An arginine on a loop of the target, surrounded by side chains of the antibody's light chain and hydrogen bonded by its heavy chain, is the most distinctive residue of this site. The target is a fibronectin type-III domain of mouse neogenin, and the binder is an antibody Fv of 230 residues.

Target sequence: APRDVVASLVSTRFIKLTWRTPASDPHGDNLTYSVFYTKEGVARERVENTSQPGEMQVTIQNLMPATVYIFKVMAQNKHGSGESSAPLRVETQPE

Starting design: VH: EVQLVQSGAEVKKPGASVKVSCKASGYTFTKYYLHWVRQAPGQGLEWIGGIDPKWGTTVYRRKFQGRVTMTADTSTSTVYMELSSLRSEDTAVYYCARLTSENAYDVWGQGTLVTVSS VL: DVQVTQSPSSLSASVGDRVTITCRSSQSLLDIRGYNELSWYLHKPGKAPQLLIYEASKRASGVPDRFSGSGSGTDFTLTISSLQPEDFATYYCMQLFINPVTFGQGTKVEIK

A model of the two together, with the target as the first chain:
Amino acid sequence: APRDVVASLVSTRFIKLTWRTPASDPHGDNLTYSVFYTKEGVARERVENTSQPGEMQVTIQNLMPATVYIFKVMAQNKHGSGESSAPLRVETQPE
Amino acid sequence: EVQLVQSGAEVKKPGASVKVSCKASGYTFTKYYLHWVRQAPGQGLEWIGGIDPKWGTTVYRRKFQGRVTMTADTSTSTVYMELSSLRSEDTAVYYCARLTSENAYDVWGQGTLVTVSS
Amino acid sequence: DVQVTQSPSSLSASVGDRVTITCRSSQSLLDIRGYNELSWYLHKPGKAPQLLIYEASKRASGVPDRFSGSGSGTDFTLTISSLQPEDFATYYCMQLFINPVTFGQGTKVEIK
């Protein structure tokens, strides 16, 4: 699972996430990532993928203000996907 | 066959607590959220909250915040809901339900009647 | 909180009748990807609720063809094309666009 998943920037309608490579692949140069997220208490997830191998950040847009979102990050390569990270709870700012 | 089997009926006095169990079978327990919904006599359905069994994370309806605790035991595939400081208006049938990724409850437990009377 | 309101609160019908129940939401239930986050349930006394329709219009597994759902955004309809004896029950709509989960007040369908 990706390590140290944090919200590095929190706004009213977007959140920037950063993380580190999984312990099993510390260099991770060929890893891509999927960020799964949903409103707290809702099961239908949205997904945002990193565009380039080795990227360890993403900005999640089109969020509602004053709303709690749950984020999970999963590393993947050409052979498959790893375990997702623990859920990270982040609340967007009110307008 | 996917099943949710709940513990039996309970009678409690005001001020007590009740803990209702919901045992899942027939599917991968950690892949679905479980929610609790109740129905008081003559009333409609009311959501209480839910739990992610994989991580133990919970969400509660505001009116129950502080009185409800939900836990999951992955070794027995069982979720528990404990409601404290019981009042007569907590008399209801309590259901657990499996929440799908399409935001619907596709499987329900049989219900547990909790009666709160002096 | 998102409120969902059903109409009517009760109705009387005969076997074979077409029955229509509406559900109106206080805000749109259409998510950014185009899913309407509304479901319909059947509930009989002494039994657990049963899922009929999810995503406003999709029938759950094992649900007879006479049940259909329609609508988008704020206005939704459950239709029973030809009422059967086993369909006398209370029907609930439910939204999960955003927590808290909320149910309509219910529509009791009774035999005439």

Every complex described here is a computed model, and every binding outcome is a prediction, not a measurement. Numbering runs sequentially along each chain. Binder residues are marked heavy or light, and residues without either label belong to neogenin.

The arginine, R44, ends a loop running from E40. In the starting design it forms salt bridges with light E37 and light E55 and lies against light Y35. To the sides of this loop, the binder reaches K39, R46, N62, M64, K72 and the stretch from E83 to P87. Each variant is made from, and compared with, the baseline, meaning the best design up to that point.

Heavy S101T alters a CDR-H3 serine that only grazes A43 and R44. If this mutation is built into the binder, neogenin is predicted to find it a looser partner. The threonine stays just as marginal, so the contacts do not explain the loss, although a side chain branched at the β carbon may suit the loop's conformation less well. The serine is kept.

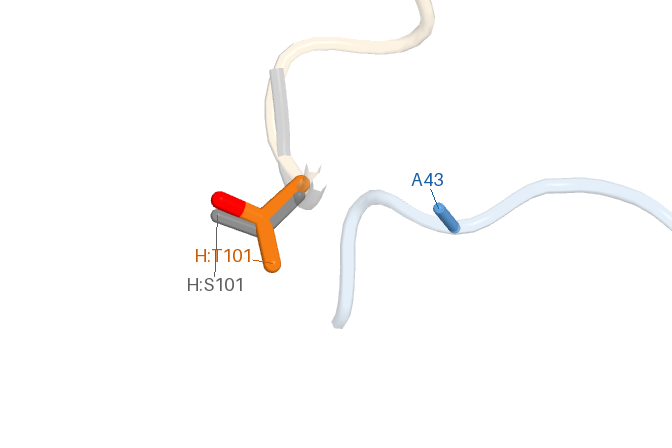
Heavy S101T near target A43, with the old side chain in gray, the new one in orange and the target in blue. Dashes in these pictures mark polar contacts in a single prediction; the description keeps to bonds found in a majority of the models.

Light I32L swaps a CDR-L1 isoleucine, which rests against R46 and N62, for its isomer. The model marks this variant as probably a worse binder. Leucine reaches the same two residues, but light E37 no longer packs against R44. Moving the branch point may shift CDR-L1 enough to loosen its fit around that arginine, and the baseline stands.

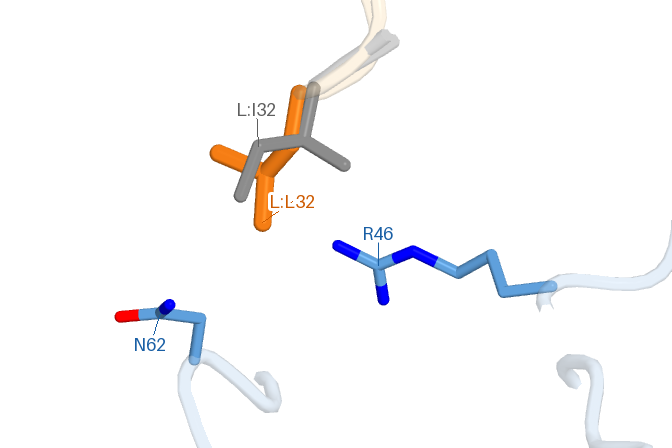
Light I32L with target R46 and N62.

Heavy T58A and heavy L99M are introduced together. The CDR-H2 threonine brushes E40, while the CDR-H3 leucine sits against A43. Predicted affinity following the pair turns out much lower. The alanine has no stable contact with the target, the methionine still meets A43, and light D31 gains a salt bridge to R46. These contacts do not account for so large a drop. Lost support within CDR-H2 or the flexibility of methionine could contribute, but the two mutations cannot be separated, and neither is kept.

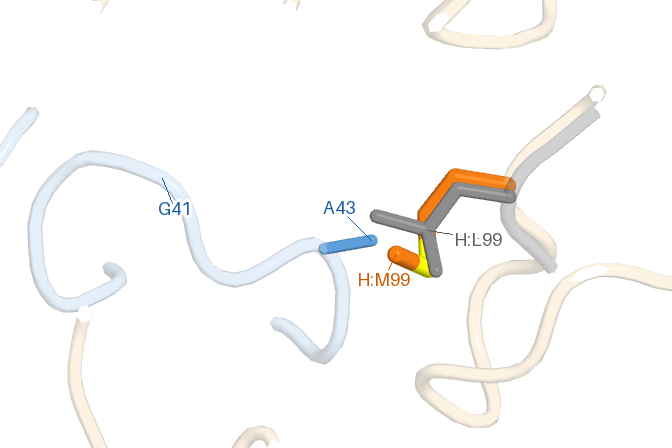
Heavy L99M with target G41 and A43.

Light L96T places a smaller, more polar residue in CDR-L3, where leucine packs against V42. With it in place, modelled binding is far weaker than for the baseline. The variant cannot be positioned reliably on the target, so its contacts are unknown. Reduced nonpolar cover for V42 is a plausible cost in this sequence background, and the baseline is unchanged.

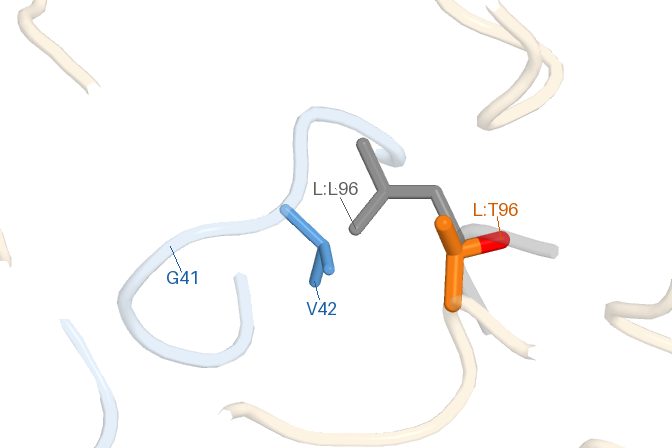
Light L96T with target G41 and V42.

Light E37D shortens the CDR-L1 glutamate that both packs against R44 and pairs with its charge. For this variant, the interface is predicted to bind much worse, and no dependable binding geometry emerges. Aspartate keeps the negative charge but is one methylene shorter, which suggests that the carboxylate needs the full reach of glutamate to engage the arginine. Light E37 stays.

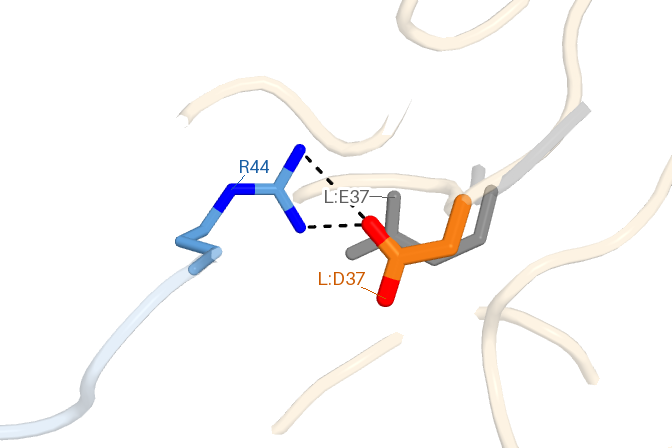
Light E37D with target R44.

Heavy W55Y replaces the CDR-H2 tryptophan lying across S85, A86 and P87. What this does to computed binding, relative to the baseline, is reduce it sharply. The model gives no trustworthy placement for the variant. Small residues and a proline offer a surface suited to a broad indole, and the single ring of tyrosine probably covers too little of it. The tryptophan remains.

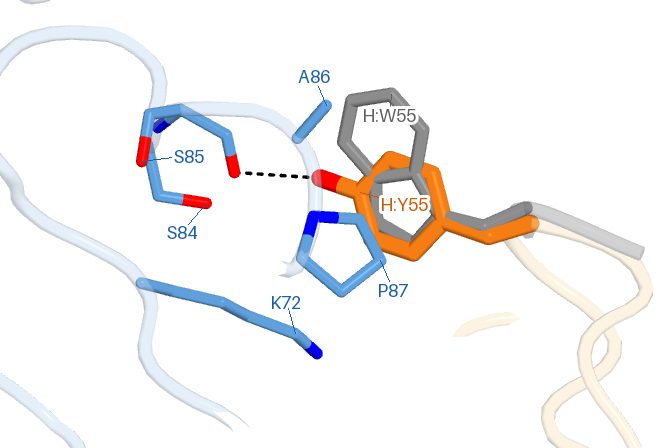
Heavy W55Y with target K72, S84, S85, A86 and P87.

Heavy N103Q lengthens a CDR-H3 asparagine that hydrogen bonds to the backbone of A43 and R44. If the binder carries this mutation, neogenin is expected to find it a far looser partner. The arrangement of the complex becomes uncertain. Backbone groups have little freedom to follow a moving partner, so an extra methylene likely carries the amide out of bonding position. The variant is set aside.

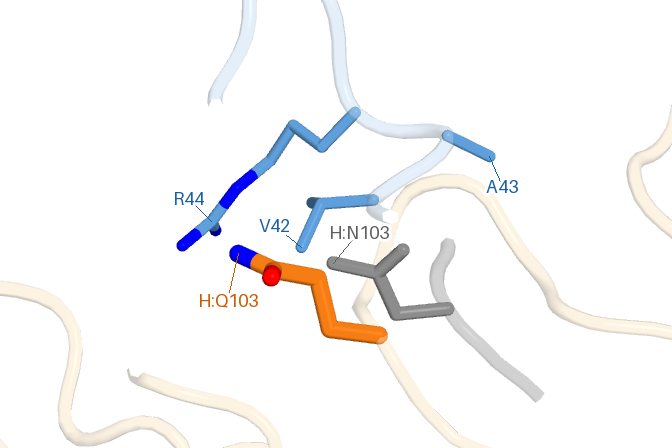
Heavy N103Q with target V42, A43 and R44.

Heavy W55Q with heavy N103D changes both the tryptophan over S85 to P87 and the asparagine bonded to the backbone of A43 and R44. The prediction is of a much worse binder, with no well-defined complex. Glutamine lacks an aromatic face, and aspartate, though close to asparagine in shape, lacks its hydrogen bond donor. Either change could be damaging, and the pair does not show how the loss is shared. Both are dropped.

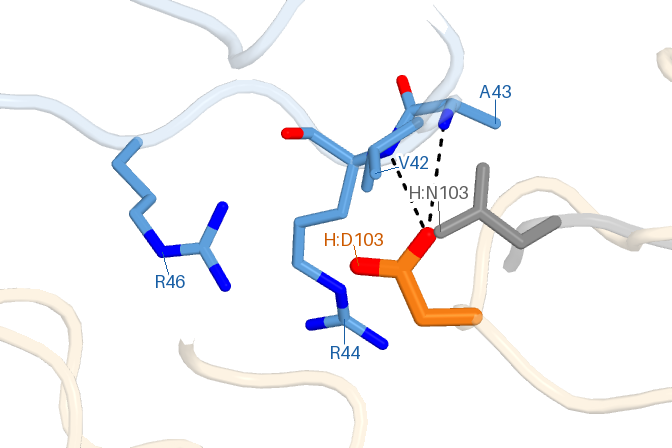
Heavy N103D with target V42, A43, R44 and R46.

Heavy E102S and heavy N103E alter neighbours in CDR-H3. The glutamate makes a backbone hydrogen bond to R44, and the asparagine bonds to the main chain of A43 and R44. Computed affinity after these mutations comes out far lower, and the binder finds no convincing position on the target. A glutamate at heavy position 103 combines extra length with the loss of a donor, which would fit the other variants there, but a contribution from heavy E102S cannot be excluded. The starting design is still the baseline.

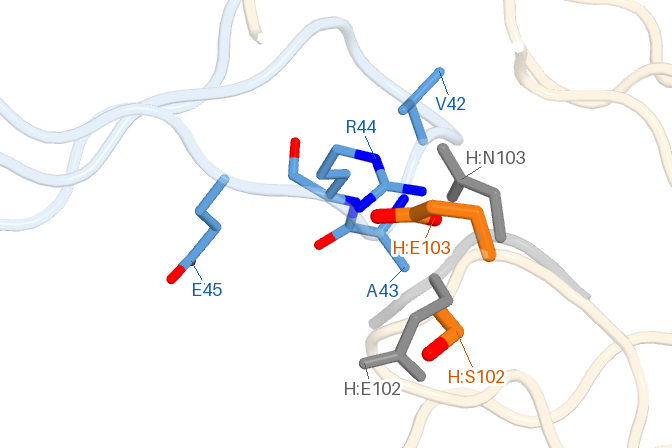
Heavy N103E and heavy E102S, laid onto the baseline's pose, with target V42, A43, R44 and E45.

Heavy S101K is combined with light L96T, replacing the serine at the fringe of A43 and R44 and the leucine against V42. With both in place, predicted binding is stronger than for the baseline. The lysine only skims A43 and R44, and the threonine has little contact with V42. Elsewhere, however, heavy L99 now packs against V42 and heavy N103 against A43.

Because light L96T alone is strongly unfavorable in the models, the lysine makes the difference in the threonine background. One reading is that CDR-H3 settles closer to the target loop and takes over the covering of V42. The lysine is not tested alone, so whether the threonine helps or is merely tolerated remains open. Both mutations enter the baseline.

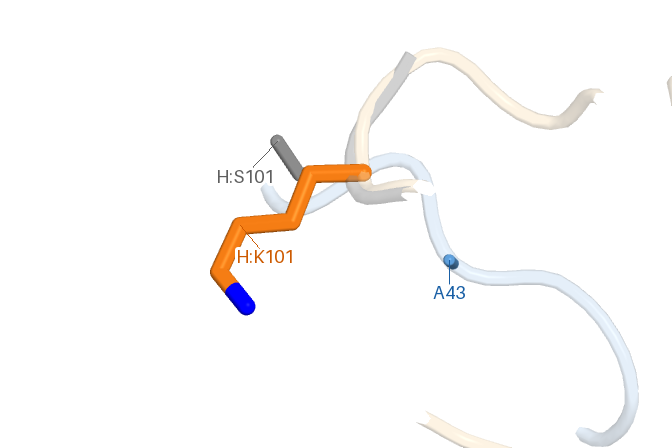
Heavy S101K with target A43.

Heavy T100Y puts a large aromatic residue in place of a CDR-H3 threonine that lightly touches A43. For this variant, the modelled interface binds much worse, and its geometry is too uncertain to assign contacts. The threonine's slight contact offers little explanation, but a tyrosine may be too bulky for the conformation that CDR-H3 adopts on the target. The threonine is retained.

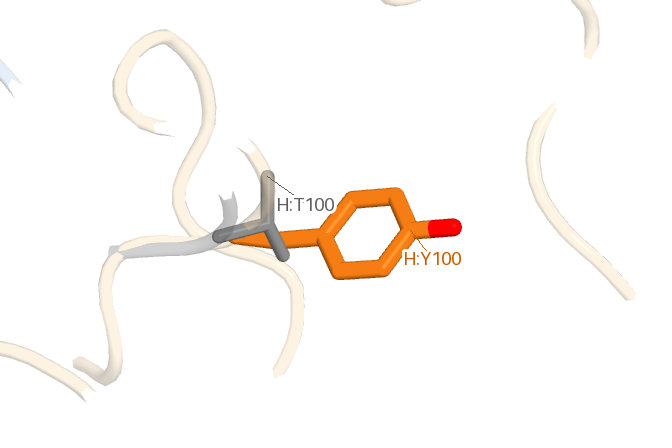
Heavy T100Y, laid onto the baseline's pose, with no target residue near enough to be drawn.

Heavy Y33F removes the hydroxyl from a CDR-H1 tyrosine that lies against V42 and A43 in the current baseline. Its effect on predicted binding is a large reduction, and no reliable complex results. Phenylalanine keeps the ring, so the packing does not explain the outcome. The hydroxyl may hold the ring or a neighbouring loop in place through a polar interaction, though none with the target is identified. Heavy Y33 stays.

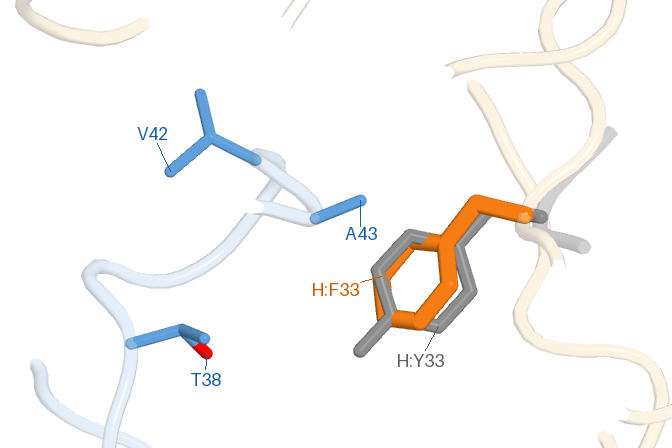
Heavy Y33F with target T38, V42 and A43.

Heavy K101V exchanges the lysine bordering A43 and R44 for a short, nonpolar residue. If valine is engineered in here, the target is predicted to find the binder a much looser partner. The model cannot place this variant with any certainty. Valine and threonine are both β-branched and both fare poorly at this position, in different backgrounds, which points to an effect on loop shape more than on direct contact. The lysine is kept.

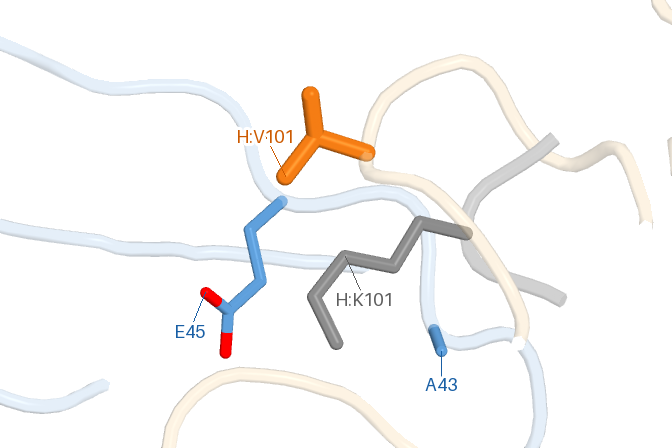
Heavy K101V with target A43 and E45.

Light V101L enlarges a CDR-L3 valine that just reaches G41 and V42. This variant is computed to be probably a better binder. The leucine is likewise in only glancing contact with those residues, and heavy N103 loses its packing against A43, so the contacts give no clear reason for the gain. The longer side chain might fill space between the heavy and light chains beside the target loop. The mutation joins the baseline.

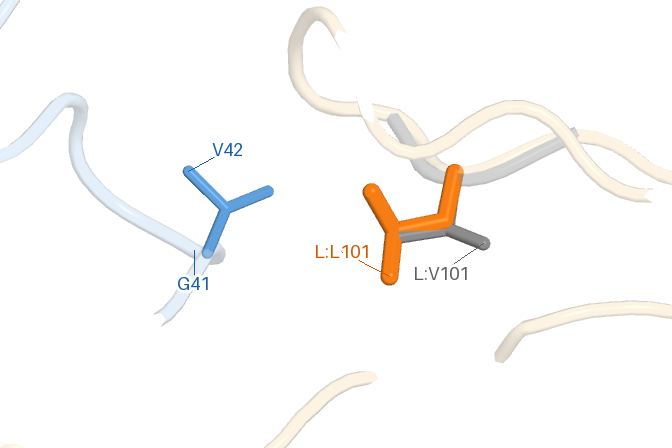
Light V101L with target G41 and V42.

Light R33D reverses the charge of a CDR-L1 arginine that packs against R46. Predicted affinity following this mutation turns out higher. The aspartate still lies against R46 and now forms a salt bridge with it, while light D31 gains a salt bridge to R44. The likely reason is electrostatic, since a positive side chain beside the target's arginines gives way to one that attracts them. The mutation is carried forward.

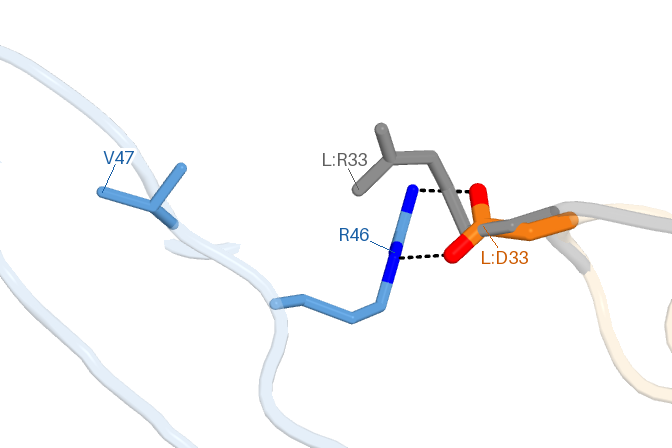
Light R33D with target R46 and V47.

The best design overall carries heavy S101K with light R33D, light L96T and light V101L. It is predicted to bind far better than the starting design, and its interface is modelled with confidence.

Final design: VH: EVQLVQSGAEVKKPGASVKVSCKASGYTFTKYYLHWVRQAPGQGLEWIGGIDPKWGTTVYRRKFQGRVTMTADTSTSTVYMELSSLRSEDTAVYYCARLTKENAYDVWGQGTLVTVSS VL: DVQVTQSPSSLSASVGDRVTITCRSSQSLLDIDGYNELSWYLHKPGKAPQLLIYEASKRASGVPDRFSGSGSGTDFTLTISSLQPEDFATYYCMQTFINPLTFGQGTKVEIK

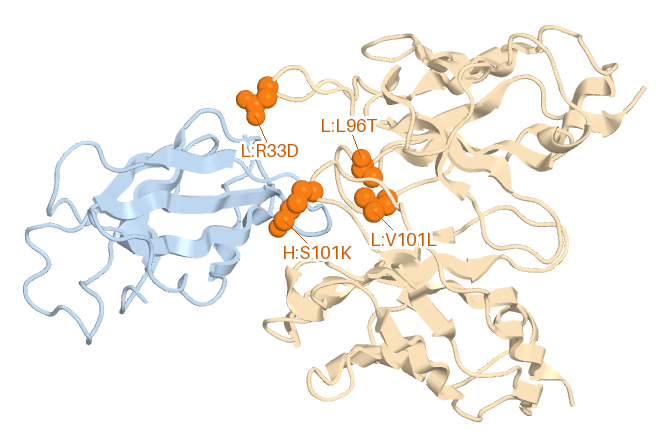
The final complex, with neogenin in pale blue, the binder in pale orange and the side chains that differ from the start as orange spheres.

Taken together, the predictions favor an acidic light chain surface opposite the target's arginines. Light D31, light E37 and light E55 pair with R44, light D33 pairs with R46, and light Y35 and light I32 supply packing beside them. The target loop's backbone is held by heavy N103 and light N99, with further backbone hydrogen bonds from heavy E102 to R44 and from light F97 to K39. V42 and A43 take nonpolar cover from heavy Y33 and heavy L99. On the flank, a broad aromatic at heavy position 55 lies over S85 to P87, and heavy D52 pairs with K72. Several of these roles rest on modelled contacts alone, as the positions are never varied.

At the margins, the models prefer leucine at light position 101, and lysine at heavy position 101 alongside light T96. They disfavor that threonine without the lysine, β-branching at heavy position 101, a bulky ring at heavy position 100 and a positive charge at light position 33. They also argue against seemingly conservative swaps at light I32, light E37, heavy Y33, heavy W55 and heavy N103, where exact length, shape and polar groups appear to matter more than the general class of side chain.